The target is an OmpH family outer membrane protein from Burkholderiaceae.

Target sequence: MLTGTFSKHVMCATALAAALFTGIAHAQEARIAAVNSDRILRESVAAQSAQKKLEGEFAKRDKELQGMAQKLKSMSDELDKNGTTMSVSDRAQKQRDLSALDTDFQRKQREFREDLNQRRNEELAAVLERANKVIKQIAEQQHYDLIVQEAVYVSPRIDITDQVLKALAATSNGGTN

Starting binder sequence: MSLSELYREYVAVQRAYYEAYKASFFDAVDDLKGRSKERQERLDALEREMDDLSREIREKLRR

The predicted pose of the binder on its target:
Amino acid sequence: MLTGTFSKHVMCATALAAALFTGIAHAQEARIAAVNSDRILRESVAAQSAQKKLEGEFAKRDKELQGMAQKLKSMSDELDKNGTTMSVSDRAQKQRDLSALDTDFQRKQREFREDLNQRRNEELAAVLERANKVIKQIAEQQHYDLIVQEAVYVSPRIDITDQVLKALAATSNGGTN
Amino acid sequence: MSLSELYREYVAVQRAYYEAYKASFFDAVDDLKGRSKERQERLDALEREMDDLSREIREKLRR
Repeated sequence: MLTGTFSKHVMCATALAAALFTGIAHAQEARIAAVNSDRILRESVAAQSAQKKLEGEFAKRDKELQGMAQKLKSMSDELDKNGTTMSVSDRAQKQRDLSALDTDFQRKQREFREDLNQRRNEELAAVLERANKVIKQIAEQQHYDLIVQEAVYVSPRIDITDQVLKALAATSNGGTN
Repeated sequence: MSLSELYREYVAVQRAYYEAYKASFFDAVDDLKGRSKERQERLDALEREMDDLSREIREKLRR
């Protein structure tokens, strides 16, 4: 009657089952974290320093434009008040001077607005790039498989925003250049 | 509206634009991600108002 059941097949079956069990366990353990990128850009020292830098860069141009506007208003008032007592040639020259200054003022106003937008986008993109490098470093060091930034809900347990802000502040010079 | 009054109004609108722009500084993240914000709608409206004033100024300068 027989018997012999303790063969290589039993040992192979045990080894295969162990391999499958190990593989299943590894595939099911993902480490996920979340960041609030809006908080990073609003609360970071780097972003607040970028805002101050831009305000300083444009303060002189804002004063220049205010001065030009004051002169345009003054020239307009003079034409309104004294225009009927001026010679025809004096009035025509004043109107040409006003028109020339207005053309320069309107151009400088458009350039000011365009440059504001460009410089803001440049500075905030640079802050975001630094933040992404810090986030990648944290992910590698703490073995995160995925970091999400846009979610309907994030539990406090997986939110690493404060950790990112602290690490970013330690490496950031705030755009003081 | 006189030319002088148009320049005064233009400066007032431009100052409102610059203050609104400073207040919206951190909202640029939503622009980079393609999301709209109500502060951007205000900036767009103020910019349109400045363009309208510029046009009216140019017309008066042509008289």

All structures and binding effects here are model predictions, and experiments might show something different.

## Round 1: F25R

Q: How would F25R change the interaction with the target?

A: It is predicted to strengthen it. In the binder's loop, Phe25 lies against target Ala50, Gln51, Leu54, Arg120 and Leu124. Arginine gives up Ala50 and Leu124, but adds a hydrogen bond to the Gln51 backbone and a salt bridge with target Glu55. A long side chain with a charged tip plausibly suits this partly greasy, partly polar surface. F25R enters the working design.

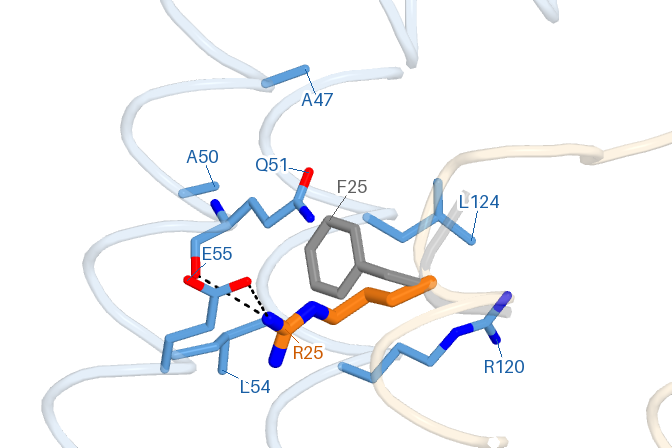
F25R near target Gln51, Leu54, Glu55 and Arg120, with the old side chain gray, the new one orange and target residues blue. Here and below, any dashes link polar atoms that lie close in one sampled model; the discussion ignores those that don't recur across predictions.

## Round 2: D31L

Q: What does D31L do to the strength of the complex?

A: Nothing notable, in the model. Binder Asp31, also in the loop, has no lasting partner on the target, and leucine only grazes target Asn121. A hydrophobic side chain probably offers little unless it can be buried. Asp31 stays.

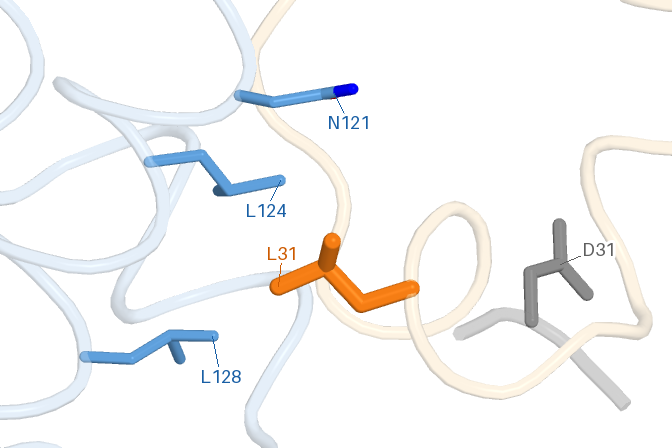
D31L near target Asn121, Leu124 and Leu128, with the old binder laid onto the new pose.

## Round 3: Q14H

Q: What consequence does Q14H have for binding?

A: Predicted binding becomes much stronger. On the binder's first helix, Gln14 simply rests against target Gln109. Histidine hydrogen-bonds to both Gln109 and target Asp62, and leans on target Phe112. Its ring carries polar nitrogens and a flat face, which may let it satisfy polar and aromatic neighbours together. Binder Tyr10 also gains a hydrogen bond to Gln109. Q14H is carried forward.

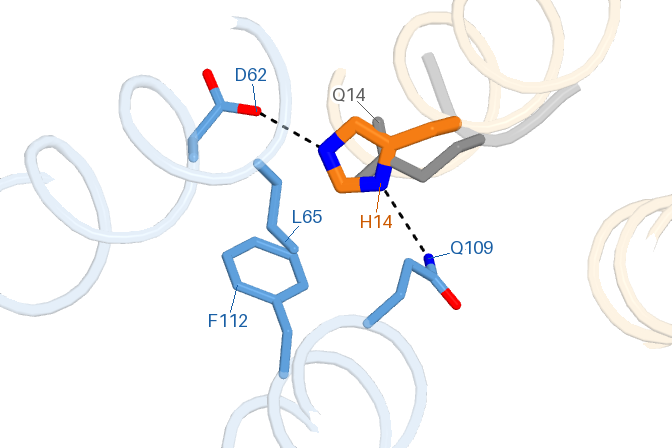
Q14H among target Asp62, Leu65, Gln109 and Phe112.

## Round 4: L3H

Q: How does L3H affect the binder's recognition of the target?

A: Recognition is expected to suffer badly. Binder Leu3, at the start of the first helix, sits against target Ser76, whereas histidine only brushes Ser76 and Asp80. A polar ring may seat this end of the helix less well, though so small a contact change hardly explains so large a drop. Leu3 is retained.

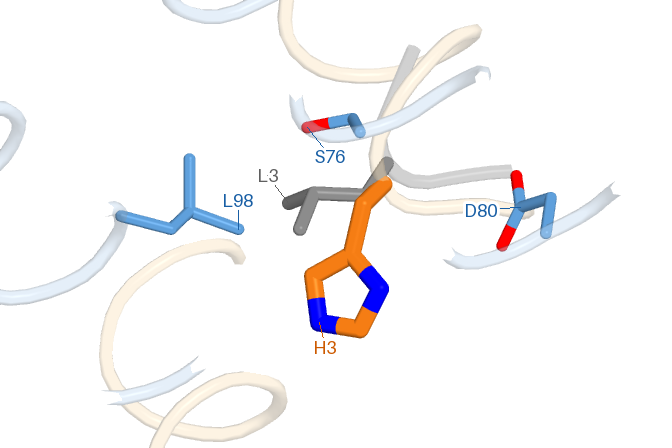
L3H beside target Ser76, Asp80 and Leu98.

## Round 5: R35E

Q: How would R35E alter the interaction?

A: The model suggests it wouldn't. Arg35, on the binder's second helix, forms a salt bridge with target Asp38 but also lies near the positive target Arg42. Glutamate engages neither. Losing an attraction and a repulsion together may roughly cancel out. The working design keeps Arg35.

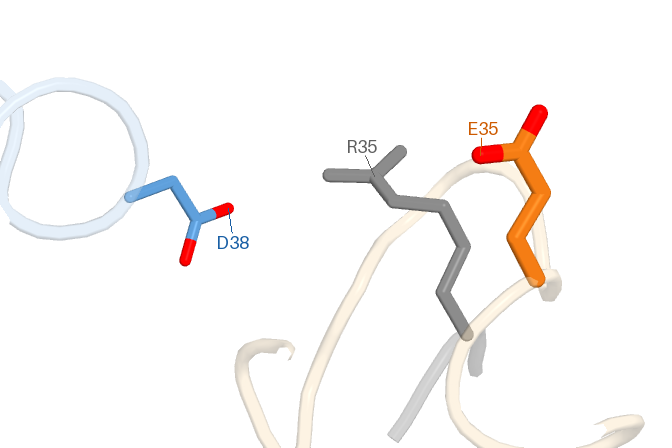
R35E near target Asp38.

## Round 6: Y10D

Q: What does Y10D do to the stability of the complex?

A: It weakens the modelled complex greatly. Binder Tyr10, on the first helix, lies against target Phe105 and Gln109 and hydrogen-bonds to target Gln106 and Gln109. Aspartate still reaches Phe105 and bonds to Gln109, but loses Gln106, and binder His14 loses its own bond to Gln109. A short, charged group is probably a poor substitute for a broad ring beside a phenylalanine. Tyr10 stays.

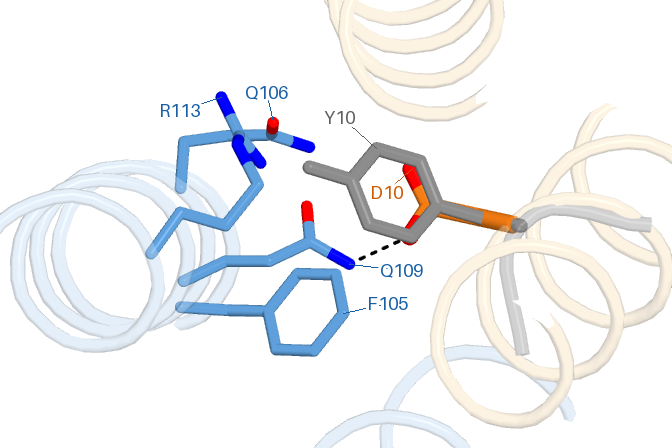
Y10D with target Phe105, Gln106 and Gln109.

## Round 7: S54T

Q: What follows for binding from S54T?

A: Computed binding is essentially unchanged. Binder Ser54, on the second helix, hydrogen-bonds to target Gln106. Threonine preserves that bond and adds a little contact with the same residue. Either small hydroxyl side chain seems to serve, and serine remains.

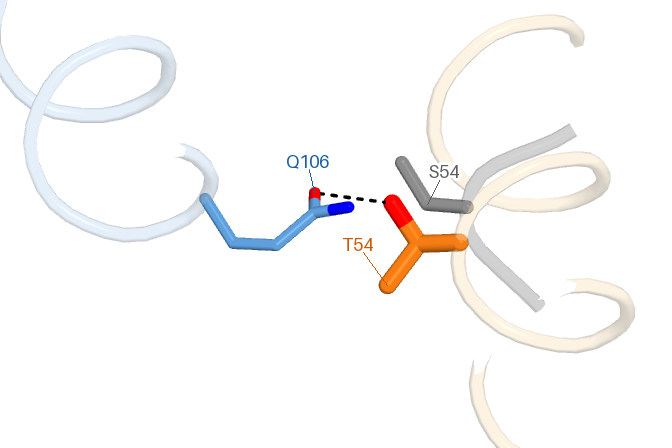
S54T next to target Gln106.

## Round 8: Y17M/F26L

Q: What effect does Y17M/F26L have on recognition?

A: Predicted recognition falls sharply. On the binder's first helix, methionine keeps Tyr17's contact with target Arg113 and adds target Phe112. The loop changes more. By now binder Phe26 nestles among target Leu41, Ala47, Ala50, Leu54, Arg120, Glu123 and Leu124, while leucine merely skims Leu41. Vacating that largely hydrophobic pocket is the likelier cause, but the paired mutations cannot be judged separately. Neither is kept.

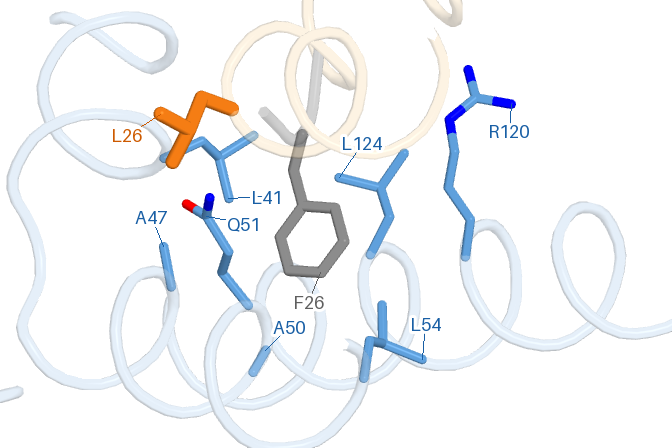
F26L among target Leu41, Ala47, Ala50, Leu54, Arg120 and Leu124.

## Round 9: A28S

Q: How would A28S change the interaction?

A: It likely wouldn't, according to the prediction. Ala28 in the binder's loop makes only glancing contact with target Leu41, and serine does the same. The added hydroxyl finds no target partner, so there is little to gain. Ala28 remains.

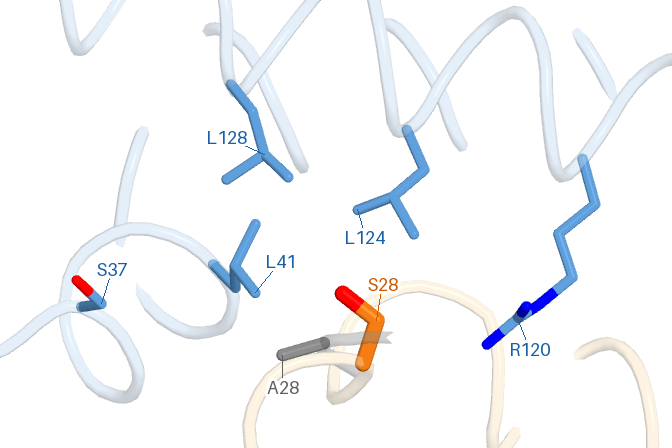
A28S near target Ser37, Leu41 and Leu124.

## Round 10: I57F

Q: What does I57F do to the strength of the complex?

A: It is predicted to weaken it severely. Binder Ile57, on the second helix, lightly touches target Asp102 and Gln106. Phenylalanine makes fuller contact with target Leu98 and Asp102, yet along the first helix binder Arg8, Arg15 and Lys22 lose contacts with target Lys73, Gln66 and Glu55, respectively. The bulky ring may shift how the helices sit, so more local contact need not mean a better fit. Ile57 stays.

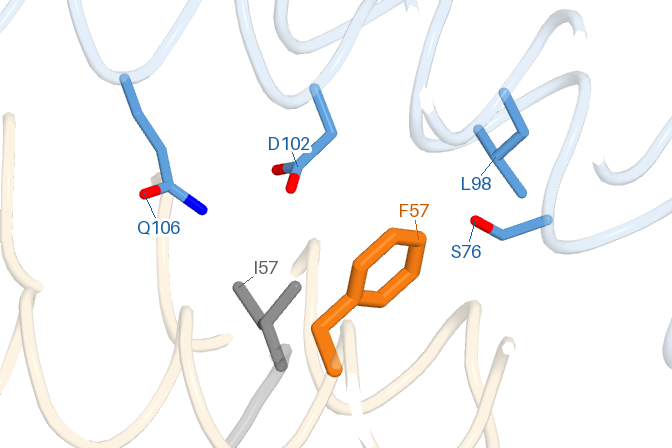
I57F near target Leu98, Asp102 and Gln106.

## Round 11: A28Q

Q: What consequence does A28Q have for binding?

A: None of note is predicted. Glutamine gives up binder Ala28's faint contact with target Leu41 and settles on nothing else. With alanine, serine and glutamine faring alike, this loop position appears to contribute little. The working design is unchanged.

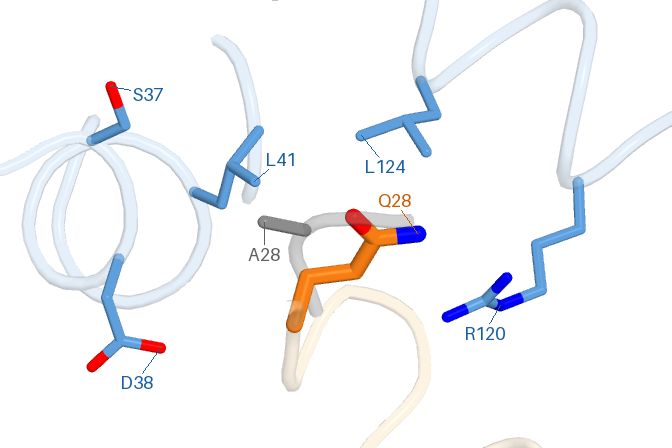
A28Q near target Ser37, Asp38 and Leu41.

## Round 12: Y21F/R58D

Q: How does Y21F/R58D affect recognition of the target?

A: Recognition improves in the model. On the binder's first helix, phenylalanine loses Tyr21's hydrogen bond to the backbone of target Leu116, but still lies against Leu116 and Arg120 and adds Asn117. On the second helix, binder Arg58 sits near the similarly charged target Arg110. Aspartate removes that repulsion and hydrogen-bonds to target Gln106, although it now neighbours the negative target Asp102. Either mutation could account for the gain, and both join the working design.

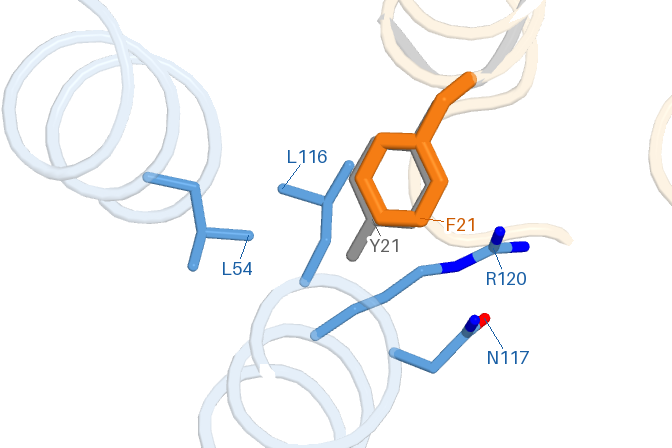
Y21F with target Leu54, Leu116, Asn117 and Arg120.

## Round 13: D27T

Q: How would D27T change the interaction with the target?

A: Little change is expected. Binder Asp27 just grazes target Leu41 from the loop, and threonine is similarly loose against target Asp38 and Leu41. Neither side chain engages firmly, which may be why removing the charge scarcely matters. Asp27 is retained.

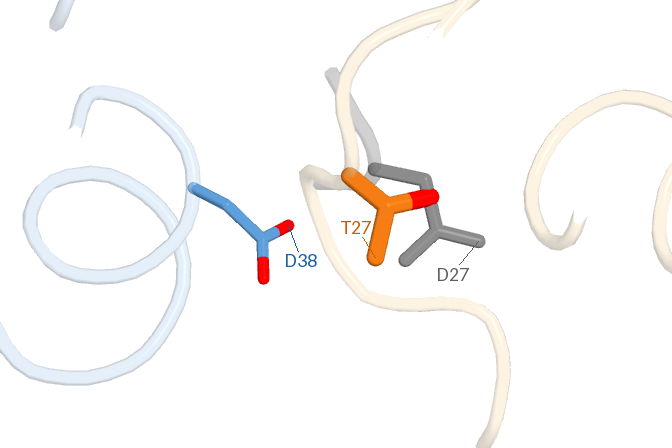
D27T near target Asp38.

## Round 14: V11A/D51W

Q: What does V11A/D51W do to the complex?

A: Nothing notable to its predicted strength. Binder Val11, on the first helix, rests against target Gln66 and Ala69, while alanine scarcely reaches Ala69. On the second helix, tryptophan abandons binder Asp51's salt bridge with target Arg113 and finds no replacement. These contacts may be dispensable, or their loss may be offset as binder His14 gains contact with target Leu65 and Gln109. Neither mutation is adopted.

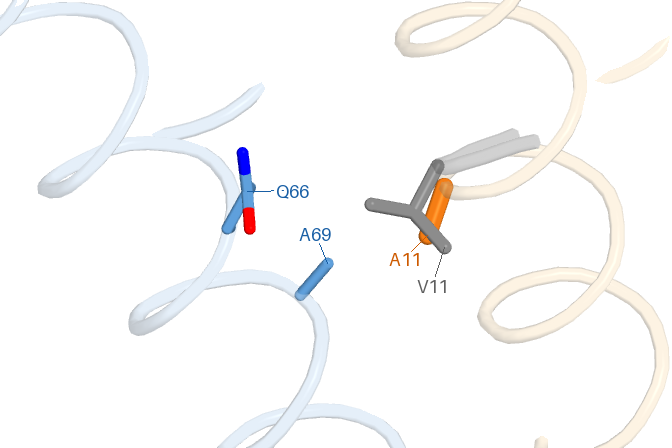
V11A opposite target Gln66 and Ala69.

## Round 15: Y18F/R35Y

Q: What consequence does Y18F/R35Y have for binding?

A: Modelled binding stays about the same. Binder Tyr18, on the first helix, fits among target Phe58, Asp62, Phe112 and Leu116, and phenylalanine keeps these neighbours except Leu116. At binder position 35, neither arginine nor tyrosine now holds on to the target. Preserving the ring at 18 plausibly preserves what matters. The pair is set aside.

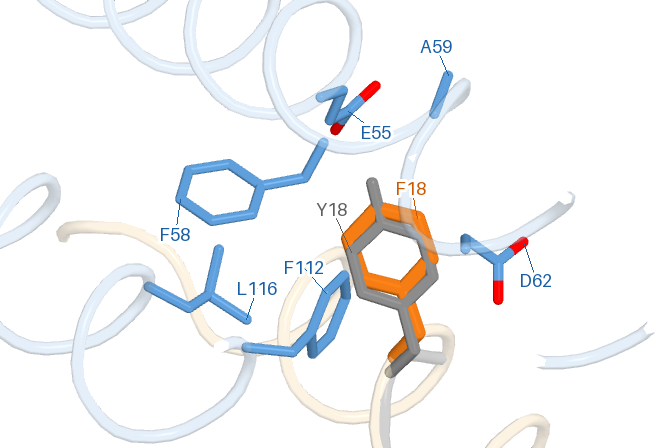
Y18F among target Phe58, Asp62, Phe112 and Leu116.

## Round 16: Y7L/R63T

Q: What effect does Y7L/R63T have on recognition?

A: Recognition is predicted to suffer greatly. Binder Tyr7, on the first helix, lies against target Leu72, Lys73 and Asp102 and hydrogen-bonds to Asp102; leucine retains only Leu72. The binder's terminal Arg63 forms a salt bridge with Asp102 and hydrogen bonds with target Ser99 and Thr103, all of which vanish with threonine. Both mutations remove partners of Asp102, a plausible cause, though their shares are unknown. Tyr7 and Arg63 stay.

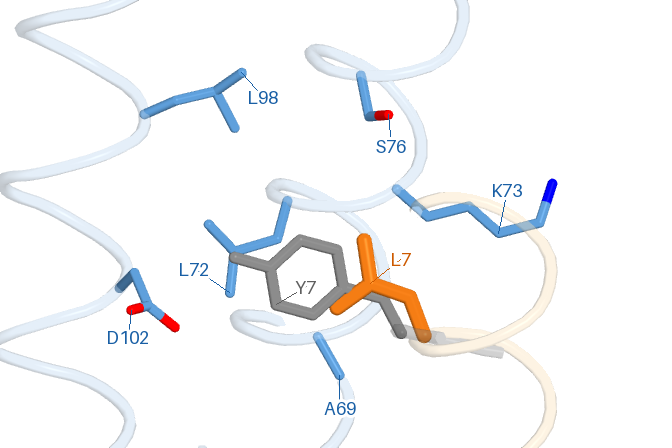
Y7L near target Leu72, Lys73 and Asp102.

## Round 17: Y18F

Q: How would Y18F alone change the interaction?

A: The prediction shows no real change. This time the binder's phenylalanine matches Tyr18's contacts with target Phe58, Asp62, Phe112 and Leu116. With the mutation isolated, we can infer that the hydroxyl adds little. Tyr18 remains in the working design.

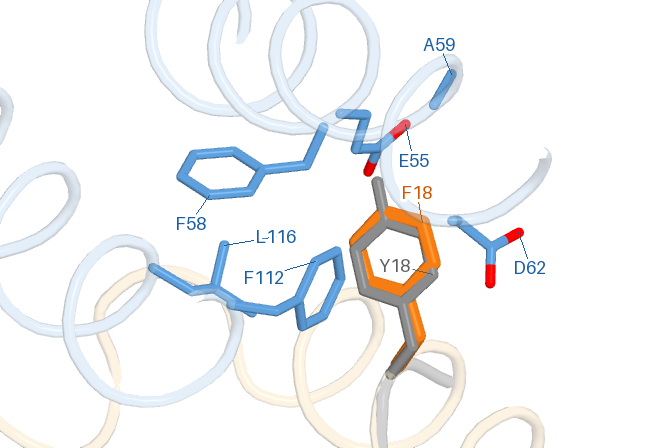
Y18F with target Phe58, Asp62, Phe112 and Leu116.

## Round 18: H14Q/Y17W

Q: What does H14Q/Y17W do to the strength of the complex?

A: It weakens the predicted complex. Returning binder position 14 to glutamine removes the hydrogen bonds to target Asp62 and Gln109 and leaves only faint contact with target Phe112. At binder position 17, tryptophan keeps target Arg113 and adds Leu116, but loses tyrosine's hydrogen bond to Asn117. Round 3 points to the loss of histidine as a likely cause, while tryptophan's own effect is unresolved. Neither mutation is kept.

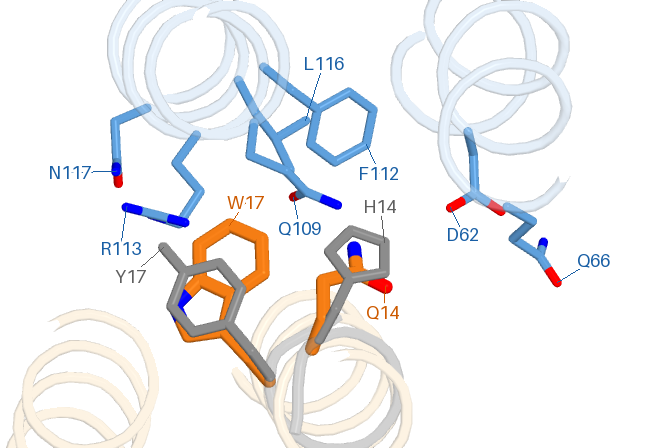
H14Q/Y17W with target Asp62, Gln109, Phe112, Arg113, Leu116 and Asn117.

## The final design

The best design overall carries Q14H/Y21F/F25R/R58D. It is predicted to bind far better than the starting binder, and its interface is modelled with confidence.

Final binder sequence: MSLSELYREYVAVHRAYYEAFKASRFDAVDDLKGRSKERQERLDALEREMDDLSREIDEKLRR

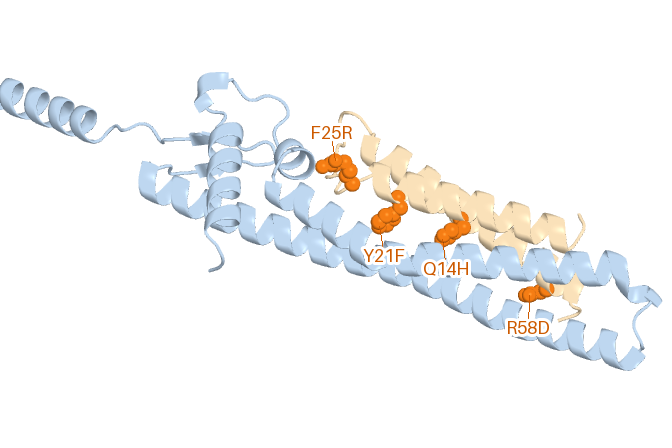
The whole final complex, with the target pale blue, the binder pale orange and the side chains that differ from the start as orange spheres.

## What this target wants

The predictions favor a row of rings along the binder's first helix. The clearest cases are His14, linking target Asp62 and Gln109 beside Phe112, and Tyr10, against target Phe105 and Gln109. Position 18 takes tyrosine or phenylalanine. Tyr7, Tyr17 and Phe21 complete the row, though each was changed only alongside another mutation.

At one end of the interface, the models favor binder Phe26 in the pocket lined by target Leu41, Leu54 and Leu124. Arginine beats phenylalanine at neighbouring position 25, although its early salt bridge is not among the final design's contacts. At the other end, they favor binder Leu3, with Tyr7 and Arg63 serving target Asp102; the evidence for those two, as for Phe26, comes from paired mutations. Target Gln106 is met by a small hydroxyl at binder position 54 and by Asp58, which arrived together with Phe21.

The predictions argue against aspartate at binder position 10, histidine at 3, a bulky ring at 57, and trading the large side chains at either end for smaller ones. The substitutions tried at binder positions 27, 28, 31 and 35 make little predicted difference.